The target was a DUF985 domain-containing protein from Flavobacteriales: MNKAEYWIDKLQLLPHPEGGWYKEVYRSEEEIQNDSLPHGFKGSRSYMTSIYFLLGKKDISRFHILGSDEIWYYNQGCSCTIHMIDKAGNYSNATAGPEGEMQVIIPNNTYFAAEVNPSKEADFILVSCAVAPGFDFQDFRLVEQQELEALCPTQRELISRFT

The starting design was an 84-residue minibinder: MSKEMKELIEEIRKEAEKEPASDEEREEAKEVYKLIEEFEENDDDPEKSDEIMSKLYRLVQTMTYKELRELVQKLIIAYIKSKQ

In silico complex, binder last:
Amino acid sequence: MNKAEYWIDKLQLLPHPEGGWYKEVYRSEEEIQNDSLPHGFKGSRSYMTSIYFLLGKKDISRFHILGSDEIWYYNQGCSCTIHMIDKAGNYSNATAGPEGEMQVIIPNNTYFAAEVNPSKEADFILVSCAVAPGFDFQDFRLVEQQELEALCPTQRELISRFT
Amino acid sequence: MSKEMKELIEEIRKEAEKEPASDEEREEAKEVYKLIEEFEENDDDPEKSDEIMSKLYRLVQTMTYKELRELVQKLIIAYIKSKQ
């Protein structure tokens, strides 16, 4: 049996504010001082962090944004679709998993959301997410529907599903 | 501070005041209790509140005290939602 519940228990995953389940597995001990970070960060940041992230059958990852680059590395399960809207309002998407890419890059300052593409073999996805500069709570923001609709009006239906 | 957050803080305090199962859980409970007090003392300072929530976030990643970890994670989620 290779189900979402197995991984949630095995990896001791926690619910994530964006949706789904996560656990931080690595955080660099050294930090980059603020004056060596890109503009917009407050305080210092770890070099990088890595988490496990799982979306089950009933989960979505709601639209959110952070100031760091993020890479999703496929580990297990079905594919997922990652929806991206950049600061100029351009929409794009990528598929992580068996029916798409083994790694998906989400550039810094990109609004993004995700959903699983269930298959006969699995209805969940497990990925590893690397974030650099390392994840800090201060950088994370869930994005309101009205803000995104103003930015990308051509995707109103999509935005409604993931806010 | 929202009503949901105040209720979660009270639940966290009650859980943290129970007799822990191990010395490790005792130390984790002490740290959570300290950070919750700091959060309440600084709830009118958004930068301090963010800093304290970042510390709670990092702590829950390594905690072995499952019941307390779950409550603290709920508080973090409630805090993020209150900032929207």
């Amino acid at each position: 049996m290779n189900k979402a519940e197995y991984w949630i228990d095995k990896l001791q995953l926690l619910p994530h504010p964006e949706g789904g389940w996560y656990k931080e597995v690595y955080r660099s001990e050294e930090e980059i001082q603020n004056d060596s970070l890109p503009h917009g960060f407050k305080g210092s940041r770890s070099y990088m962090t890595s988490i496990y992230f799982l979306l089950g059958k009933k989960d979505i990852s709601r639209f959110h944004i952070l100031g760091s680059d993020e890479i999703w590395y496929y580990n297990q399960g079905c594919s997922c679709t990652i929806h991206m809207i950049d600061k100029a309002g351009n929409y794009s998407n990528a598929t992580a998993g068996p029916e798409g890419e083994m790694q998906v890059i989400i550039p810094n300052n990109t609004y993004f959301a995700a959903e699983v593409n269930p298959s006969k073999e699995a209805d969940f996805i497990l990925v590893s997410c690397a974030v650099a500069p390392g994840f800090d709570f201060q950088d994370f923001r869930l994005v309101e529907q009205q803000e995104l609709e103003a930015l990308c009006p051509t995707q109103r239906e999509l935005i409604s599903r993931f806010t | 501070m929202s009503k949901e957050m105040k209720e979660l803080i009270e639940e966290i305090r009650k859980e943290a005041e129970k007799e822990p199962a191990s010395d490790e859980e005792r130390e984790e409970a002490k740290e959570v209790y300290k950070l919750i007090e700091e959060f309440e003392e600084n709830d009118d300072d958004p930068e301090k509140s963010d800093e304290i929530m970042s510390k709670l976030y990092r702590l829950v990643q390594t905690m072995t005290y499952k019941e307390l970890r779950e409550l603290v994670q709920k508080l973090i989620i409630a805090y993020i939602k209150s900032k929207q």

The site combined target strand residues, including L14, P15, Y22 and E24, with loops and a helical segment around F137. The binder met this surface with its third and fourth helices. All structures and outcomes described here were computed rather than measured, and real binding may differ.

## Candidate 1

With Q61→R and I76→N, the binder's engagement with the target was predicted to be severely impaired. In helix 3, Q61 had hydrogen-bonded to the target's Y22 and E24 backbone, while I76 in helix 4 had rested against target F137. The variant could not be placed reliably, so the loss of these interactions was only a plausible explanation.

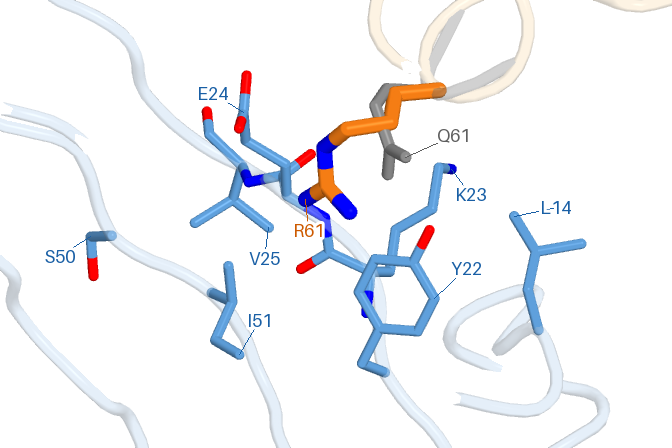
Q61→R overlaid on the earlier pose near target Y22, K23 and E24, with the old side chain gray, the new one orange and target residues blue. Here and below, any dashes link polar atoms that lie close in one sampled model; the text counts only contacts that most of the models share.

## Candidate 2

Put simply, I76→V, I77→L and I80→L made the modelled binder hold the target far less tightly. Along helix 4, V76 still reached target F137, but L77 lost target P15 and L80 lost target L142. Binder Q73 also ceased to pack against target L14 and P15. Since all three positions stayed hydrophobic, side-chain shape probably mattered.

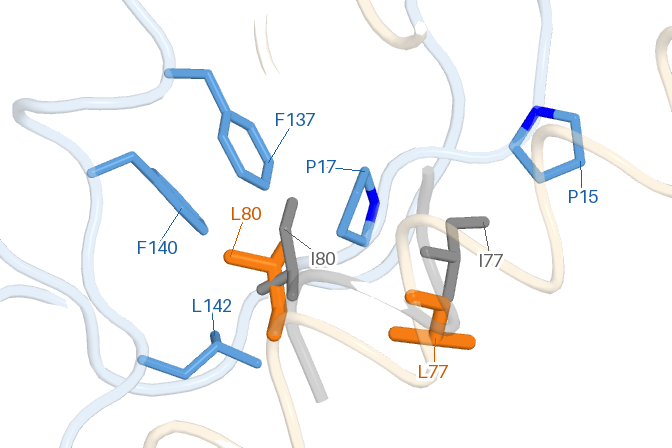
I80→L and I77→L beside target P15, P17, F137, F140 and L142.

## Candidate 3

After R58→M and I77→V, the complex was expected to form less readily. Methionine removed a positive charge from helix 3 beside target R27 while preserving that contact. The shorter V77 kept target P17 but lost P15, which may have outweighed any relief of repulsion.

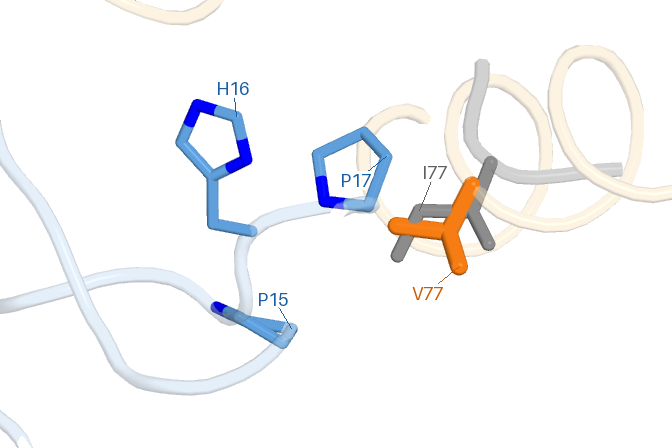
I77→V beside target P15, H16 and P17.

## Candidate 4

In brief, E47→D with Q61→L was predicted to be far worse. In helix 3, D47 retained the salt bridge to target K42. L61 still lay against target Y22 and E24, but its nonpolar side chain could not reproduce glutamine's hydrogen bonds, the likelier source of the decline. Binder Q73 also lost its packing against Y22.

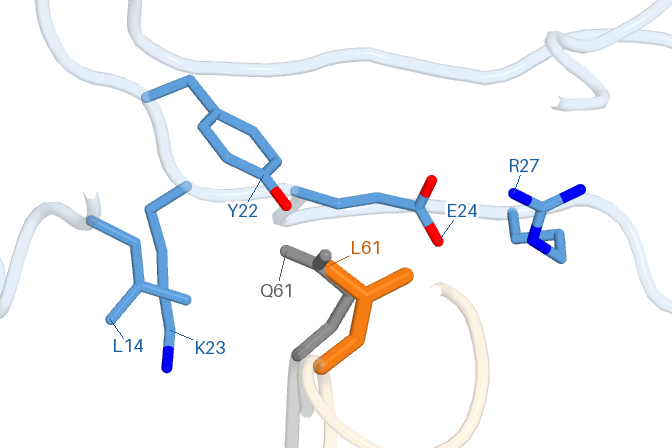
Q61→L among target L14, Y22, K23, E24 and R27.

## Candidate 5

The binder was modified through D50→L and Q73→M, and its predicted affinity fell. L50 in helix 3 added target F137 to an existing contact with Q138. M73 in helix 4 touched target P17 and Y22 but gave up glutamine's hydrogen bonds to Y22 and the P15 backbone, and binder Q61 lost its bond to the target's E24 backbone. The added nonpolar contact apparently did not compensate.

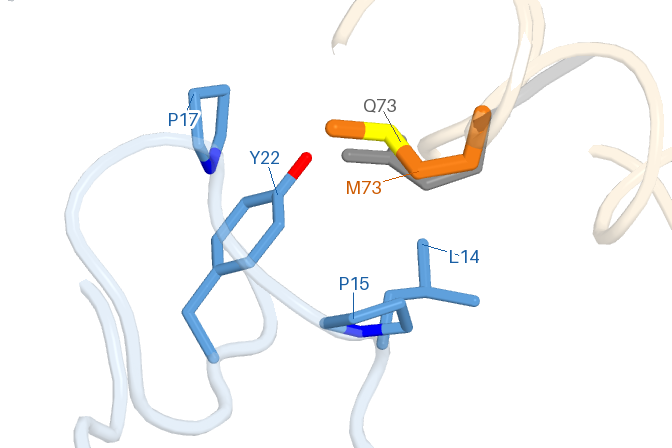
Q73→M beside target L14, P15, P17 and Y22.

## Candidate 6

The binder was altered by Q61→N and R69→N, and its computed grip loosened. The shorter N61 kept the bond to the target's E24 backbone and gained a backbone bond with K23, but no longer reached Y22. In helix 4, N69 only grazed target L14, where arginine had lain. Binder Q73 also lost its bonds to target P15 and Y22, suggesting that the disturbance spread through the polar contacts.

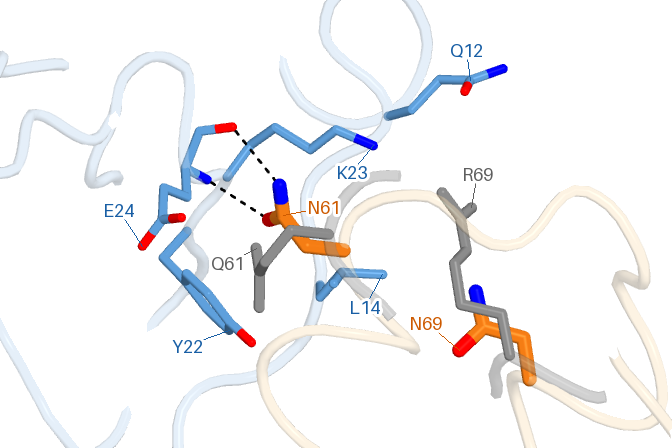
Q61→N and R69→N near target Q12, L14, Y22, K23 and E24.

## Candidate 7

With E47→D and Q84→N, engagement was predicted to be essentially preserved. D47 again paired with target K42, while the terminal N84 exchanged glutamine's packing against target L142 for glancing contact with L142 and E144. This tolerance of D47 pointed to Q61→L as the damaging edit in candidate 4. The starting sequence remained the best design so far.

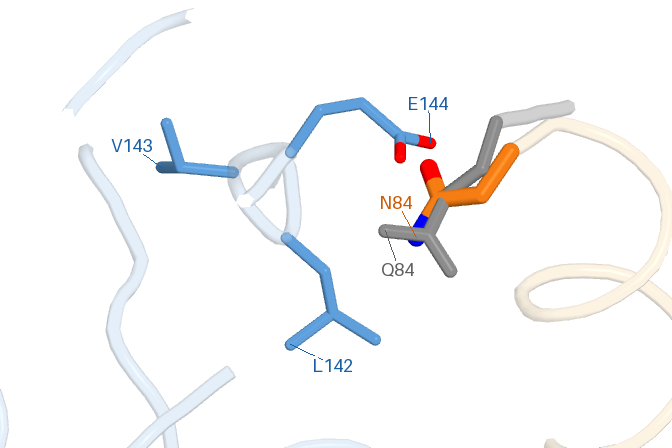
Q84→N beside target L142, V143 and E144.

## Candidate 8

Together, R69→L and Q73→M made the binder stick much less tightly in the prediction. L69 kept contact with target L14 and removed a like charge near K23. M73 retained only packing against target Y22, losing L14, P15 and its hydrogen bonds. As in candidate 5, methionine seemed a poor substitute for the amide, although neither candidate isolated it.

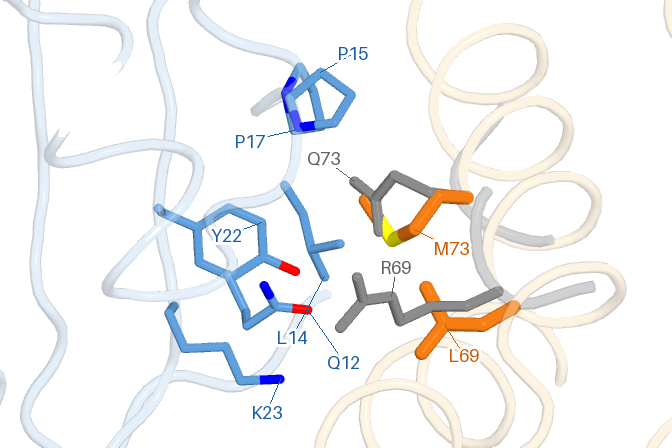
Q73→M and R69→L near target L14, P15, Y22 and K23.

## Candidate 9

Once the binder underwent Q61→I and Q84→Y, its complex was expected to form far less readily. I61 touched target E24 but lost Y22 and the hydrogen bonds that glutamine had made. Y84 lay along target R141 and L142, extending the terminal contact, so the losses at position 61 were the more probable cause.

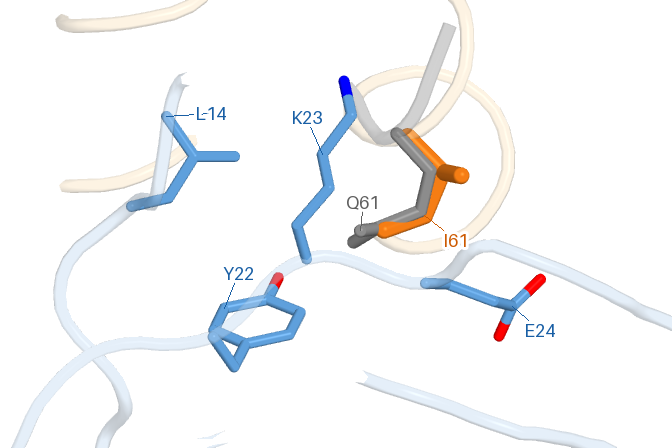
Q61→I beside target L14, Y22, K23 and E24.

## Candidate 10

In a word, the prediction for S54→N with T62→N was better. In helix 3, N54 kept serine's hydrogen bond to target D136, added one to the F137 backbone and settled against that residue. N62 brushed target K23, whereas threonine had lacked a steady partner. Binder Y57 gained contacts with target E24 and F137, and binder R69 bonded to the target's Q12 backbone. The longer reach of the amide at position 54 plausibly contributed, and both edits were carried forward.

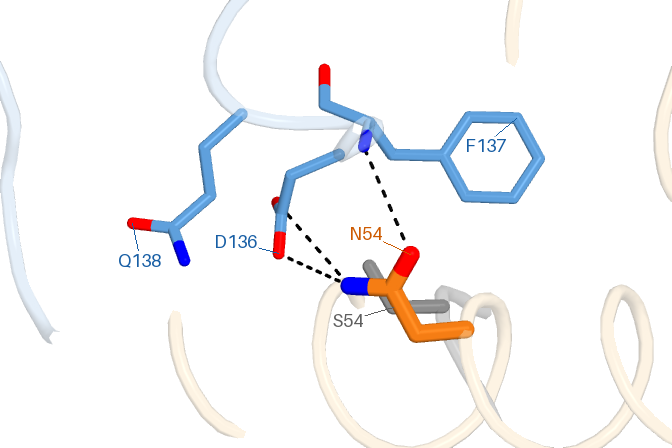
S54→N beside target D136, F137 and Q138.

## Candidate 11

Through D50→I and I80→T, predicted affinity rose above that of the best design so far. I50 replaced a carboxylate with a hydrophobic group touching target F137 as well as Q138. The smaller T80 kept target P17 and F140 but relinquished F137 and L142, while binder K83 gained a hydrogen bond to the F140 backbone. The gains may have outweighed the reduced packing at position 80. Both edits were retained.

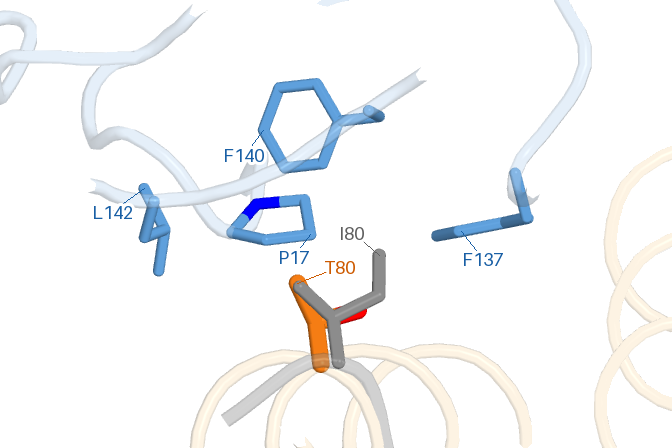
I80→T among target P17, F137, F140 and L142.

## Candidate 12

The binder was altered by V60→I and Q61→L. Its modelled grip was thereby greatly loosened. I60 only skimmed target L14 and Y22, whereas valine had sat against L14. L61 made a backbone bond with target K23 but lost the bonds to Y22 and E24, echoing candidate 4. Binder Y57 also lost its interactions with target E24 and F137, and renewed F137 contacts from binder M53 and Y79 were apparently insufficient to offset this.

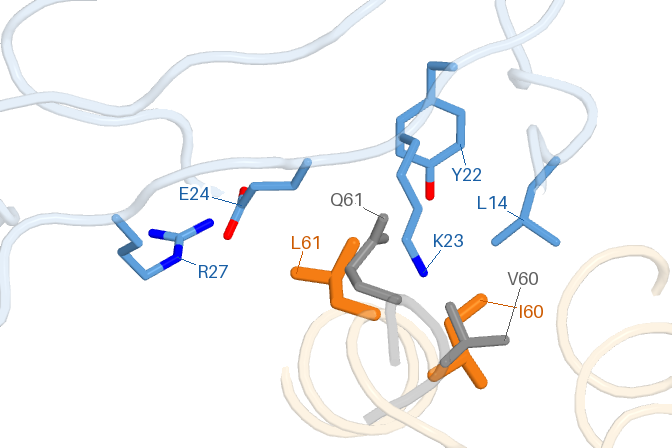
Q61→L and V60→I near target L14, Y22, K23 and E24.

## Candidate 13

When the binder took on I50→V, R69→Y and Q84→R, its predicted engagement was impaired. V50 and R84 kept their predecessors' partners. Y69 stayed against target L14 and removed the charge near K23, but lost the bond to the Q12 backbone, and binder V60 came away from L14. These losses offered the clearest, though unproven, explanation.

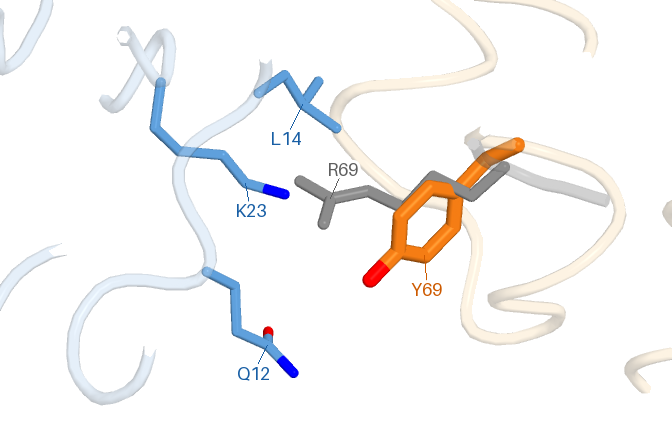
R69→Y beside target Q12, L14 and K23.

## Candidate 14

Simply stated, M53→V and Q61→H made the computed binding less tight. V53 in helix 3 rested against target F137, which methionine had only grazed in the best design so far. H61 preserved the hydrogen bonds to the target's Y22 and E24 backbone and added contact with K23. The contacts did not explain the decline.

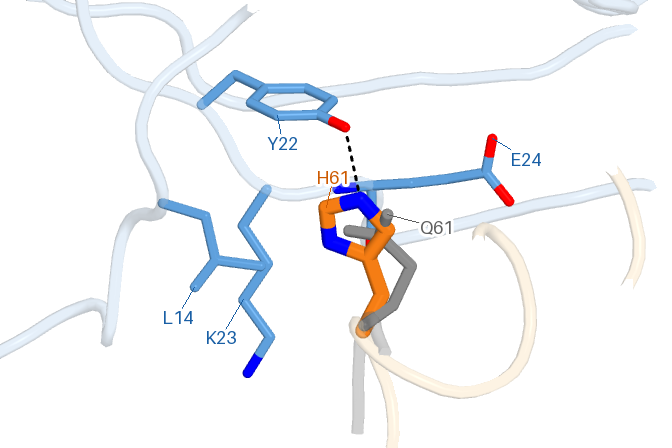
Q61→H beside target L14, Y22, K23 and E24.

## Candidate 15

Following Q61→F, R69→V and Q73→F, the complex was predicted to form much less readily. The original residues had supplied hydrogen bonds to target Y22 and the backbones of Q12, P15 and E24, which none of the new side chains could make. This may explain the outcome, but no dependable bound arrangement emerged to confirm it.

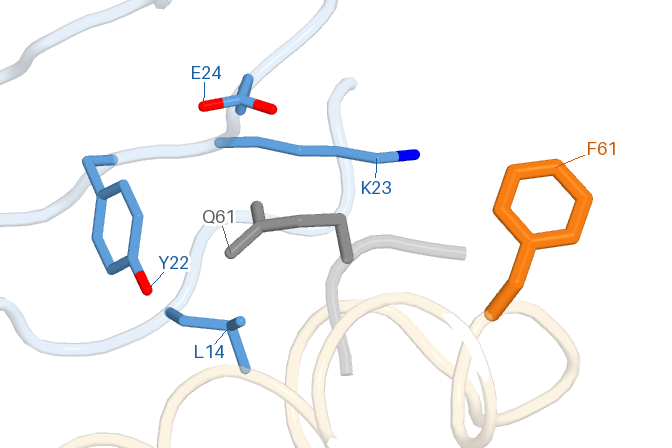
Q61→F overlaid on the earlier pose near target L14, Y22, K23 and E24.

## Candidate 16

Summed up in a word, the computed result of E47→D, Y79→W and T80→V was better. Neither E47 nor Y79 had held a steady contact in the best design so far. D47 restored the salt bridge to target K42, and the larger ring of W79 in helix 4 reached target F137. V80, similar in size to threonine but nonpolar, kept target P17 and F140 and recovered F137 and L142. Binder M53 also closed against F137. Fuller coverage of this hydrophobic patch probably helped, and all three edits were kept.

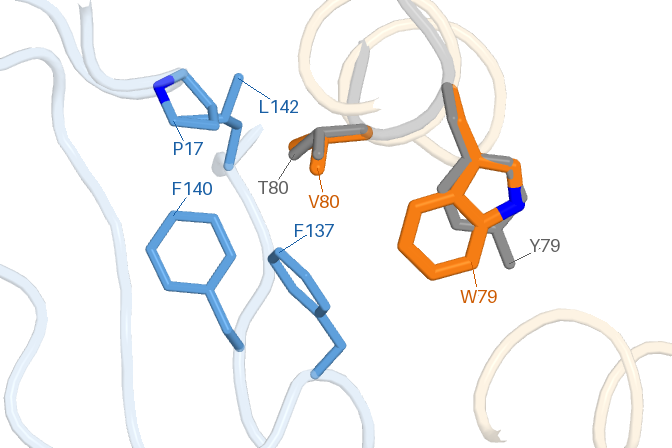
T80→V and Y79→W among target P17, F137, F140 and L142.

## The resulting design and the target's preferences

Candidate 16 was the best design overall and was predicted to be far better than the start. It carried E47→D, D50→I, S54→N, T62→N, Y79→W and, by way of threonine, I80→V.

Its sequence was: MSKEMKELIEEIRKEAEKEPASDEEREEAKEVYKLIEEFEENDDDPDKSIEIMNKLYRLVQNMTYKELRELVQKLIIAWVKSKQ

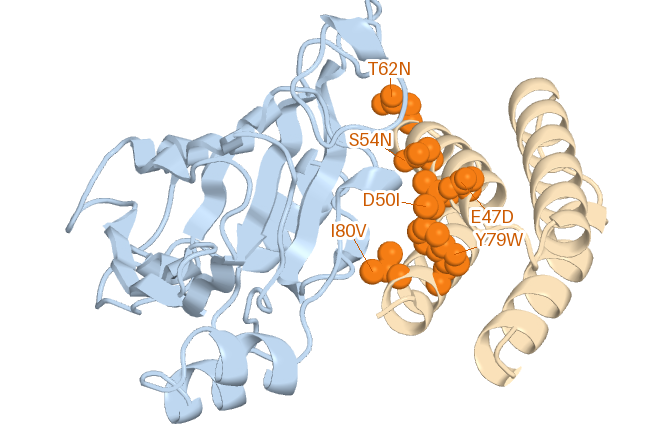
The whole final complex, with the target pale blue, the binder pale orange and side chains that differ from the start as orange spheres.

Because edits were always combined, preferences at single positions remained inferences. Around target Y22, the predictions favored glutamine at binder positions 61 and 73, each bonding to the tyrosine and to nearby target backbone. Binder Y57, V60 and I77 supplied the surrounding packing, and R69 reached the target's Q12 backbone.

Around target F137, they favored hydrophobic cover from binder I50, M53, I76, W79 and V80, together with polar side chains able to reach the target backbone, as N54 and K83 did. An acidic residue at position 47 complemented target K42, while the terminal position tolerated a shorter amide.

The changes to avoid, on these predictions, were chiefly replacements of binder Q61 or Q73, especially by nonpolar residues. Every candidate that changed either fared worse, as did those that replaced R69 or I77. Overall, the predictions favored adding hydrophobic contact around target F137 while preserving the hydrogen bonds around Y22.